# Side-chain chemistry of a nanobody interface with an L7Ae-family protein

The site posed a problem of mixed chemistry: on a largely helical surface, leucines and a phenylalanine lay among amides and charged groups. A binder had to cover the nonpolar parts without stranding the polar ones. The target was a ribosomal protein of the L7Ae/L30e/S12e/Gadd45 family from Peptococcaceae, and the binder was a 112-residue nanobody.

Target sequence: MLQPMYQLLGLACRAGKLVSGDLAVKDAVAGGKGKLLLIAGDCSERTSNNFKQLALKYKIPLLECSTKADLGGSIGKTPRSVAVVIGDDFAQGVLKAAENGGVSVVKL

Starting nanobody: EVQLVESGGGLVQAGGSLRLSCVASGITSNLDFMAWYRQPPGNERDWVATIFQDLTFYADSVKGRFTVSRDNAKNTLYLQMNSLEPEDTATYYCWDRLKRIWGQGTLVTVSS

In silico complex, binder last:
């Protein structure tokens, strides 16, 4: 069950340590703030490839969530294709929760 | 049935310290993913701190002053509160994030 991962994402958002949406995520990553990228499993192949390339370029770990609805819902928003965690402690927690739920960092 | 019971609240002078306890009772208590929240008088319930396994997270307003910890042998979650300010006045609740169970709350009043 990935419930702890989604709860930590919501907490990160309320703490100001997560941004979502294509442009905001690209800006945060380019600004050197991105610690962990998340993409929804039902996003388009173009979106998936774009953010995989962004993760490679900036050497940021990337996780694949279940759906846009789950990702958006976890942070109190409409469906989201992408988010980035910008706090080291929250990124560590989300990664640990994902691993406990059987989800590994996407091999790029 | 699982219950969470907070204790340790009271009246304290600004600059003082308190240690809150949250005892989990029940056959299958698990403290792996727990939180402290607080509700100031007349306000919404605000997040204070979370513990997830061996990782801890704090609201910016309490970071450096508050420490969350747990003792699994005693099924107890703790909140050590140092350098208390009048703005910390609230009812403090523990929350089991997995079971979605609140404690009853313990009142902390910080006087100037």
């Amino acid at each position: 069950m990935l419930q702890p991962m989604y709860q930590l994402l919501g907490l990160a958002c309320r703490a100001g340590k997560l941004v979502s949406g294509d442009l905001a995520v690209k800006d945060a990553v380019a600004g050197g703030k991105g610690k962990l990228l998340l993409i929804a499993g039902d996003c388009s192949e173009r979106t998936s490839n774009n953010f995989k390339q962004l993760a490679l370029k900036y050497k940021i770990p990337l996780l694949e969530c279940s759906t846009k609805a789950d990702l958006g819902g976890s942070i109190g928003k409409t469906p989201r294709s992408v988010a980035v965690v910008i706090g080291d402690d929250f990124a560590q927690g989300v990664l640990k929760a994902a691993e406990n739920g059987g989800v590994s960092v996407v091999k790029l | 049935e699982v219950q969470l019971v907070e204790s340790g609240g009271g009246l304290v002078q600004a600059g003082g310290s308190l240690r809150l306890s949250c005892v989990a009772s029940g056959i299958t208590s698990n403290l792996d993913f727990m939180a402290w929240y607080r509700q100031p008088p007349g306000n919404e319930r605000d997040w204070v701190a979370t513990i997830f396994q061996d990782l801890t997270f704090y609201a910016d307003s309490v970071k450096g002053r508050f420490t969350v910890s747990r003792d699994n042998a005693k099924n107890t979650l703790y909140l050590q509160m140092n350098s208390l300010e009048p703005e910390d006045t609230a009812t403090y609740y523990c929350w089991d994030r997995l079971k979605r169970i609140w404690g009853q709350g313990t009142l902390v009043t910080v006087s100037s």

All structures and effects on binding described here came from computation, not experiment. Each candidate was made from, and compared with, the incumbent, the best design up to that point. Residues are numbered sequentially along each chain, not by an antibody scheme.

## CDR2 against the nonpolar surface

For the Thr50Pro candidate, predicted binding deteriorated sharply. Thr50, in the binder's CDR2, had rested against target Leu11, whereas the variant could not be placed reliably on the target. Proline lacks a backbone NH and restricts the chain, so it may have distorted the strand supporting this loop.

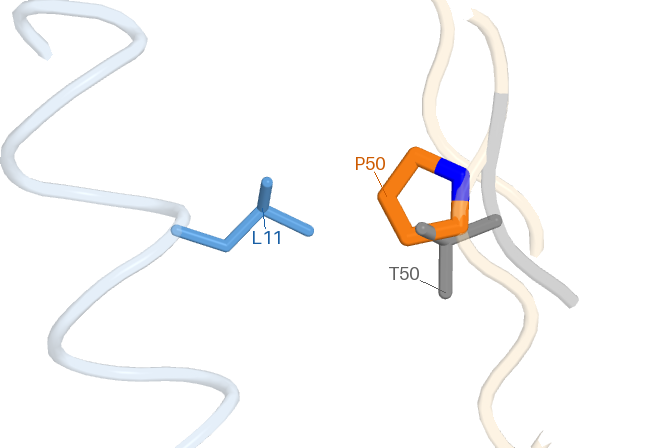
Thr50Pro near target Leu11, overlaid on the earlier pose, with the old side chain gray, the new one orange and target residues blue. In every panel, a dashed line is a polar contact in that particular model; the description keeps to bonds found in a majority of the models.

The modelled interaction of the Phe57Ala candidate lost much strength against the incumbent. The binder's Phe57 had covered target Leu8, Asp89, Phe90 and Gly93, and no dependable pose emerged with alanine. A methyl group was presumably too small to fill that space.

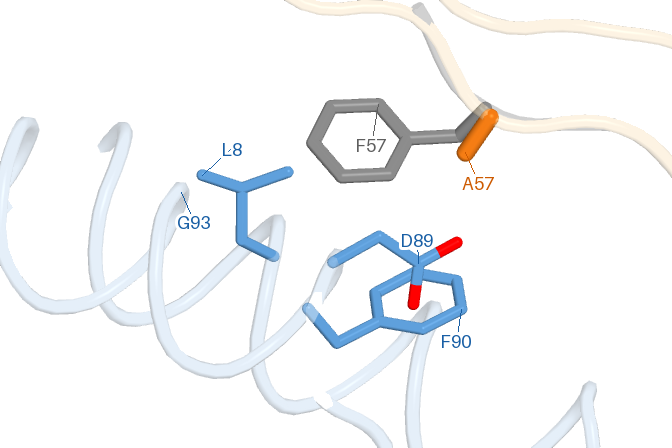
Phe57Ala on the earlier pose, with target Leu8, Asp89, Phe90 and Gly93.

## Contacts from the three CDRs

Predicted affinity following Phe33Trp and Leu55Asn turned out far lower. In CDR1, Phe33 had lain against target Pro4, Gln7 and Leu8, while Leu55 in CDR2 had met target Gln92 and Lys96. The variant's placement was uncertain. Either crowding by the indole or loss of leucine's nonpolar surface could have been responsible.

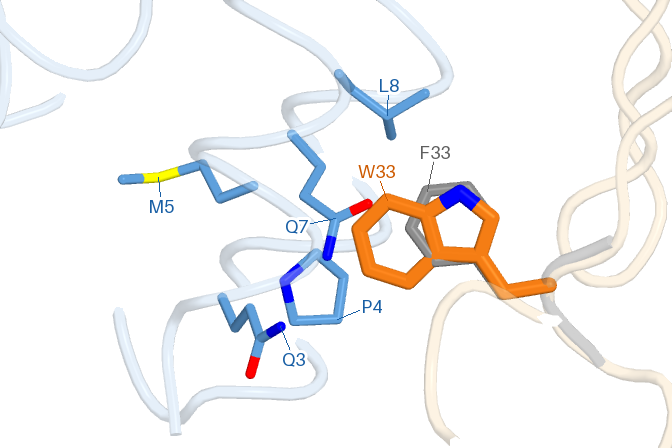
Phe33Trp on the earlier pose, with target Pro4, Gln7, Leu8 and their neighbors.

With Phe52Leu and Leu98Trp, the binder was expected to bind much less avidly. Its Phe52 had bridged target Pro4, Leu8, Lys96 and Ala97, whereas Leu98 in CDR3 had only grazed Pro4. No credible complex was obtained. Losing the well-connected ring seemed the likelier cause, although the tryptophan could not be excluded.

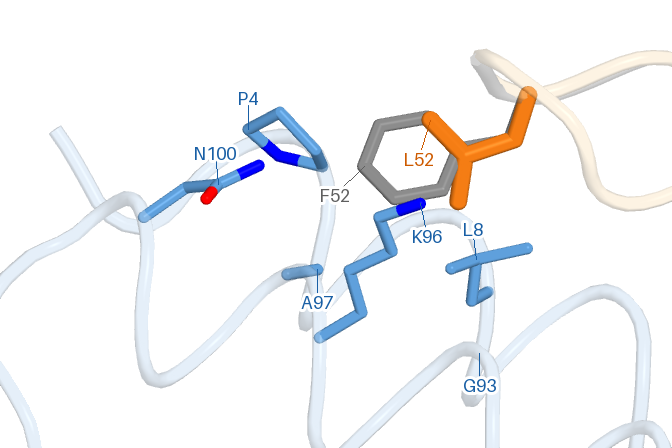
Phe52Leu on the earlier pose, with target residues including Pro4, Leu8, Lys96 and Ala97.

For the candidate with Leu55Arg and Arg97Lys, computed binding deteriorated greatly. The binder's Arg97, in CDR3, had sat near the like-charged target Arg14, and lysine retained that charge. Arginine at 55 added another positive charge where leucine had touched target Lys96. Repulsion was plausible, but no trustworthy pose was available to show it.

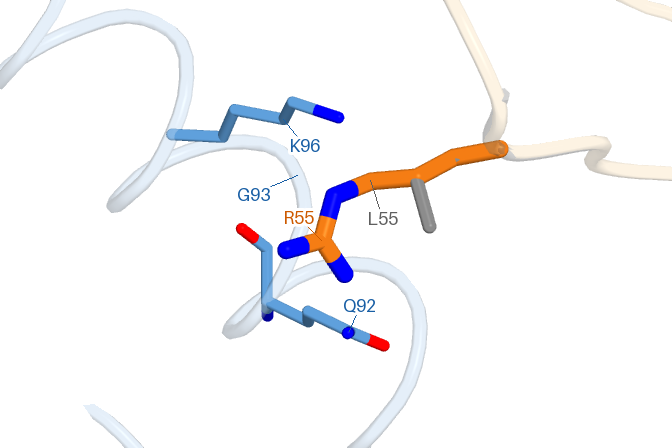
Leu55Arg on the earlier pose, with target Gln92, Gly93 and Lys96.

## Binder positions 55 and 57, and CDR1

The modelled interaction of the candidate with Leu55Phe and Phe57Met gained strength over the incumbent. Phe55 kept leucine's contacts with target Gln92 and Lys96 and also reached Gly93. Met57 gave up Gly93 but still lay against Leu8, Asp89 and Phe90. The binder's Asp54 lost its salt bridge to target Lys96. A flat ring over the glycine, beside a flexible methionine, may have fitted the surface more closely, though neither change was tested alone. Both were carried forward.

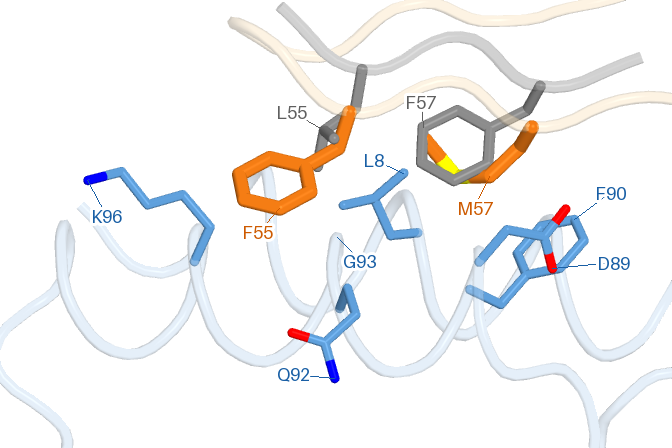
Leu55Phe and Phe57Met with target Leu8, Asp89, Phe90, Gln92, Gly93 and Lys96.

Computed affinity following Met57Asn came out far lower. Methionine had contacted target Leu8, Asp89 and Phe90, and the asparagine variant found no convincing placement. Together with the alanine result, this suggested that short side chains, polar or not, left the patch inadequately covered.

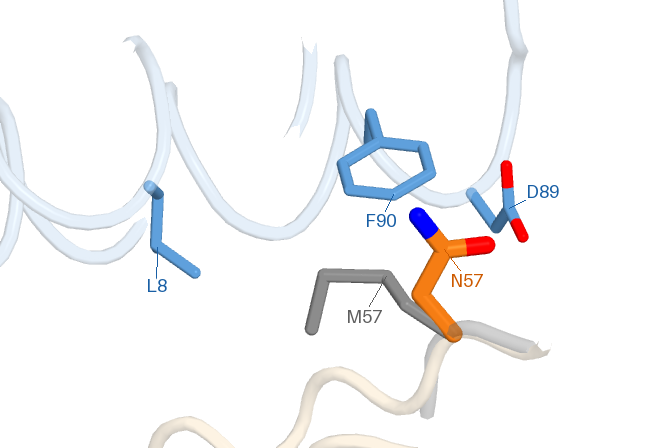
Met57Asn on the earlier pose, with target Leu8, Asp89 and Phe90.

With Phe33Tyr and Phe55Leu, the binder was predicted to hold the target far less avidly, and its pose was doubtful. The first change added a hydroxyl to the ring facing target Pro4, Gln7 and Leu8. The second removed the ring over Gly93. Leucine had served at 55 in the starting design, but beside Phe57; with Met57, it may have left Gly93 uncovered.

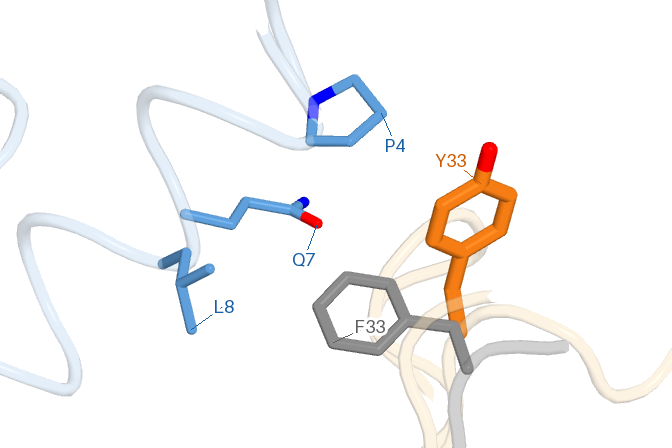
Phe33Tyr with target Pro4, Gln7 and Leu8.

For the candidate with Phe33Lys and Phe55Ala, predicted binding fell steeply, and no reliable arrangement was found. A charged chain replaced the ring that had met target Pro4, Gln7 and Leu8, and a methyl replaced the ring along Gln92, Gly93 and Lys96. Either loss of aromatic surface might have sufficed.

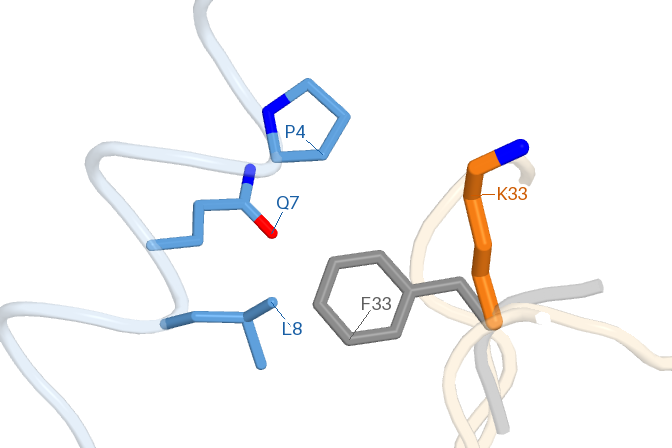
Phe33Lys on the earlier pose, with target Pro4, Gln7 and Leu8.

## Around target Lys96 and Asn100

The computed interaction of the Phe52Tyr candidate grew stronger than the incumbent's. The binder's Tyr52 preserved the ring contacts with target Pro4, Leu8, Lys96 and Ala97 and added a hydrogen bond to Asn100. Its neighbor Gln53 ceased to rest on Lys96. The hydroxyl apparently found a polar partner without sacrificing nonpolar coverage, and the change was retained.

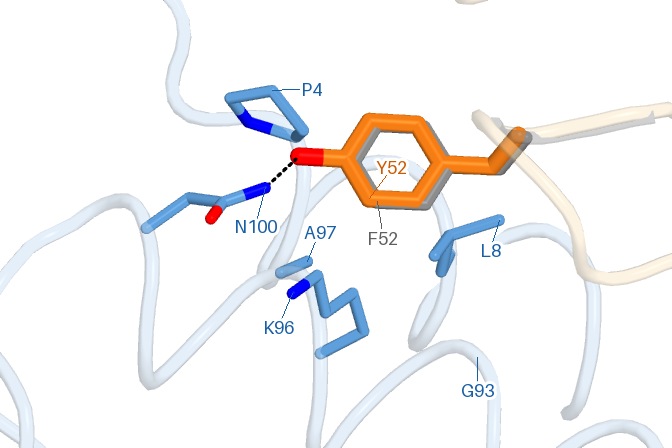
Phe52Tyr with target residues including Pro4, Leu8, Lys96, Ala97 and Asn100.

Predicted affinity following Tyr52Asn turned out much lower, and the complex could not be modelled with confidence. Asparagine can form hydrogen bonds, but it was probably too short and polar to span target Pro4, Leu8 and Ala97 while reaching Asn100 as tyrosine had.

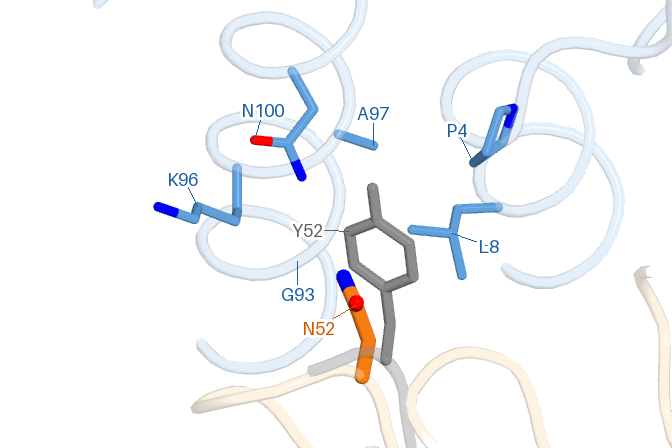
Tyr52Asn on the earlier pose, with target residues including Pro4, Leu8, Ala97 and Asn100.

With Gln53Glu and Arg97His, the binder was expected to bind more avidly. Glu53 kept glutamine's hydrogen bond to target Asn100 and restored contact with Lys96, whose charge it complemented, although no salt bridge was seen. His97 formed a hydrogen bond to target Gln7, and the like-charge encounter with Arg14 disappeared. Either change could have helped, and both passed into the incumbent.

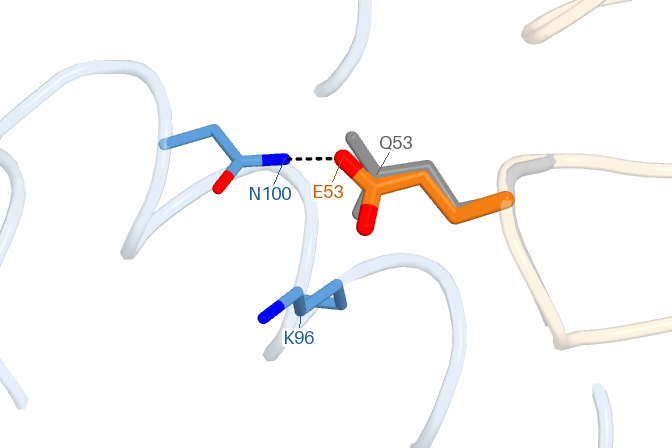
Gln53Glu with target Lys96 and Asn100.

## CDR1, CDR2 and the adjoining framework

For the candidate with Phe55Tyr and Met57Trp, modelled binding deteriorated. Tyr55 retained the contacts with target Gln92, Gly93 and Lys96. Trp57 kept those of methionine, added Gly93 and hydrogen-bonded to the Asp89 backbone. In the binder's framework, however, Trp47 lost target Ala15 and Phe90, and Asp60 lost its salt bridge to target Lys17. The larger side chains may have gained locally while holding the framework away.

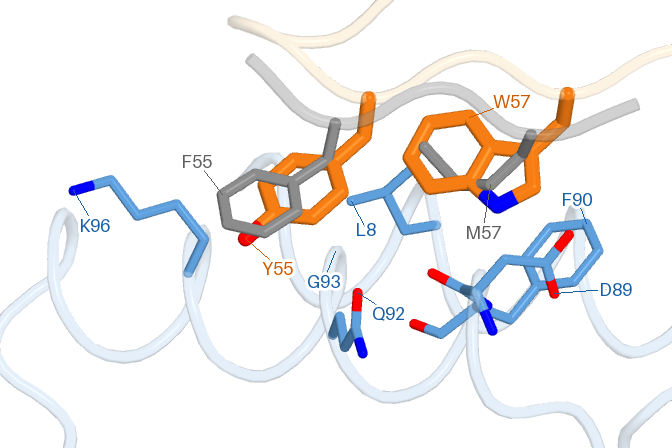
Phe55Tyr and Met57Trp with target Leu8, Asp89, Phe90, Gln92, Gly93 and Lys96.

The predicted interaction of the candidate with Phe33Tyr and Glu53Gly lost much of the incumbent's strength. Tyr33 kept target Pro4 and Gln7 but exchanged Leu8 for Leu11, and Gly53 made no lasting contact. The binder's Tyr52 lost Lys96 and its hydrogen bond to Asn100, while Trp47 lost Leu11. New contacts from the binder's Trp47, Thr50 and Trp95 to target Lys17, Phe90 and Arg14, respectively, evidently did not compensate.

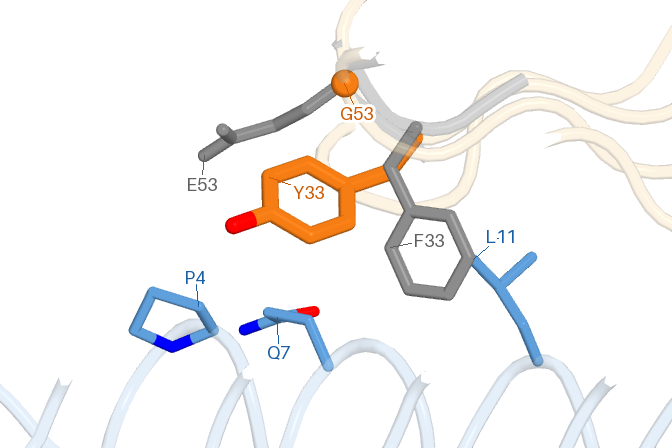
Phe33Tyr and Glu53Gly, with the old binder overlaid on the new pose and target Pro4, Gln7 and Leu11 drawn.

Computed affinity following Thr56Lys was essentially unchanged. Both threonine and lysine at this CDR2 position merely brushed target Asp89, so the added charge was probably too peripheral to matter. The incumbent kept Thr56.

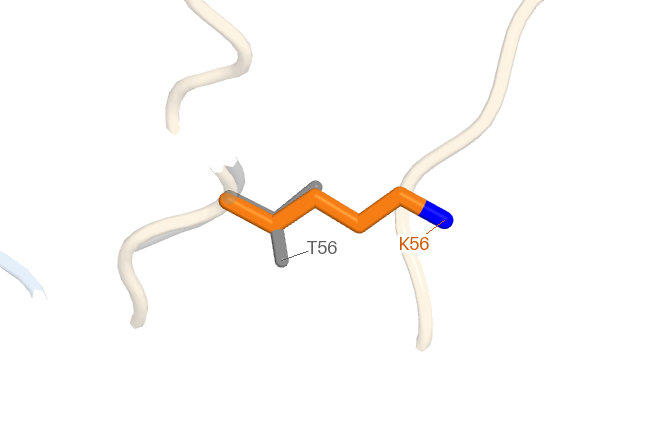
Thr56Lys, with no target residue near enough to be drawn.

With Phe33Leu and Tyr52Pro, the binder was predicted to bind far less avidly. Leu33 touched target Gln7 and Leu11 but not Pro4 or Leu8, and Pro52 kept only Leu8. The pose shifted: the binder's Tyr37 and Trp95 met target Arg14, and His97 met Gly10, while Trp47 left Leu11 and Glu53 left Lys96 and Asn100. Removing both rings probably loosened the binder's seating.

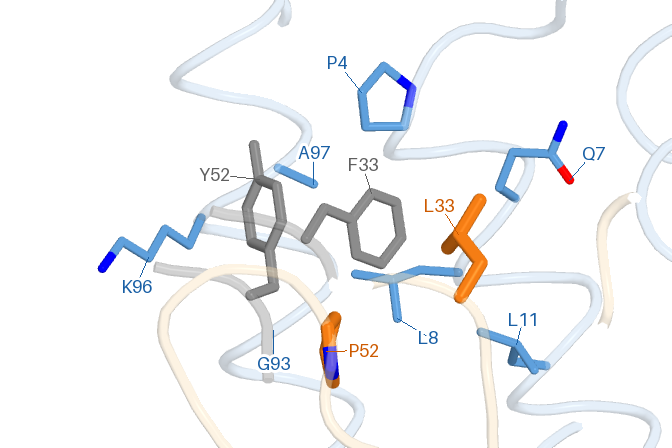
Phe33Leu and Tyr52Pro with target residues including Pro4, Gln7, Leu8, Leu11 and Lys96.

## The interface as a whole

The best design carried Phe52Tyr, Gln53Glu, Leu55Phe, Phe57Met and Arg97His. Its predicted binding far exceeded that of the starting nanobody, and its interface was modelled with confidence.

Final nanobody: EVQLVESGGGLVQAGGSLRLSCVASGITSNLDFMAWYRQPPGNERDWVATIYEDFTMYADSVKGRFTVSRDNAKNTLYLQMNSLEPEDTATYYCWDHLKRIWGQGTLVTVSS

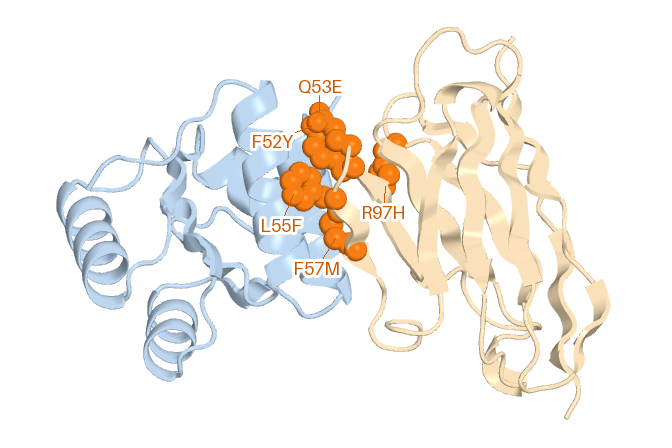
The final complex, with the target pale blue, the binder pale orange and side chains that differ from the start as orange spheres.

The predictions favored broad nonpolar coverage of target Pro4, Leu8, Leu11, Phe90 and Gly93, with polar partners alongside. Binder position 52 called for an aromatic ring, preferably tyrosine able to reach target Asn100. Position 57 needed a long or aromatic hydrophobic side chain, and methionine paired with Phe55 did best. Phenylalanine remained the choice at 33, although every replacement came with a second change. Thr50 and Trp47 covered target Leu11.

Among polar contacts, the predictions favored the pair of Glu53, facing target Lys96 and Asn100, and His97, bonded to target Gln7. The binder's Asp60 and Lys63 formed salt bridges with target Lys17 and Asp89, respectively, though Lys63 also lay near Lys17. Position 56 tolerated lysine without benefit.

The predictions argued against proline at 50 and short side chains at 52 or 57. Less directly, they disfavored positive charge at 55 and 97, and added bulk at 55 and 57 that came at the expense of framework contacts.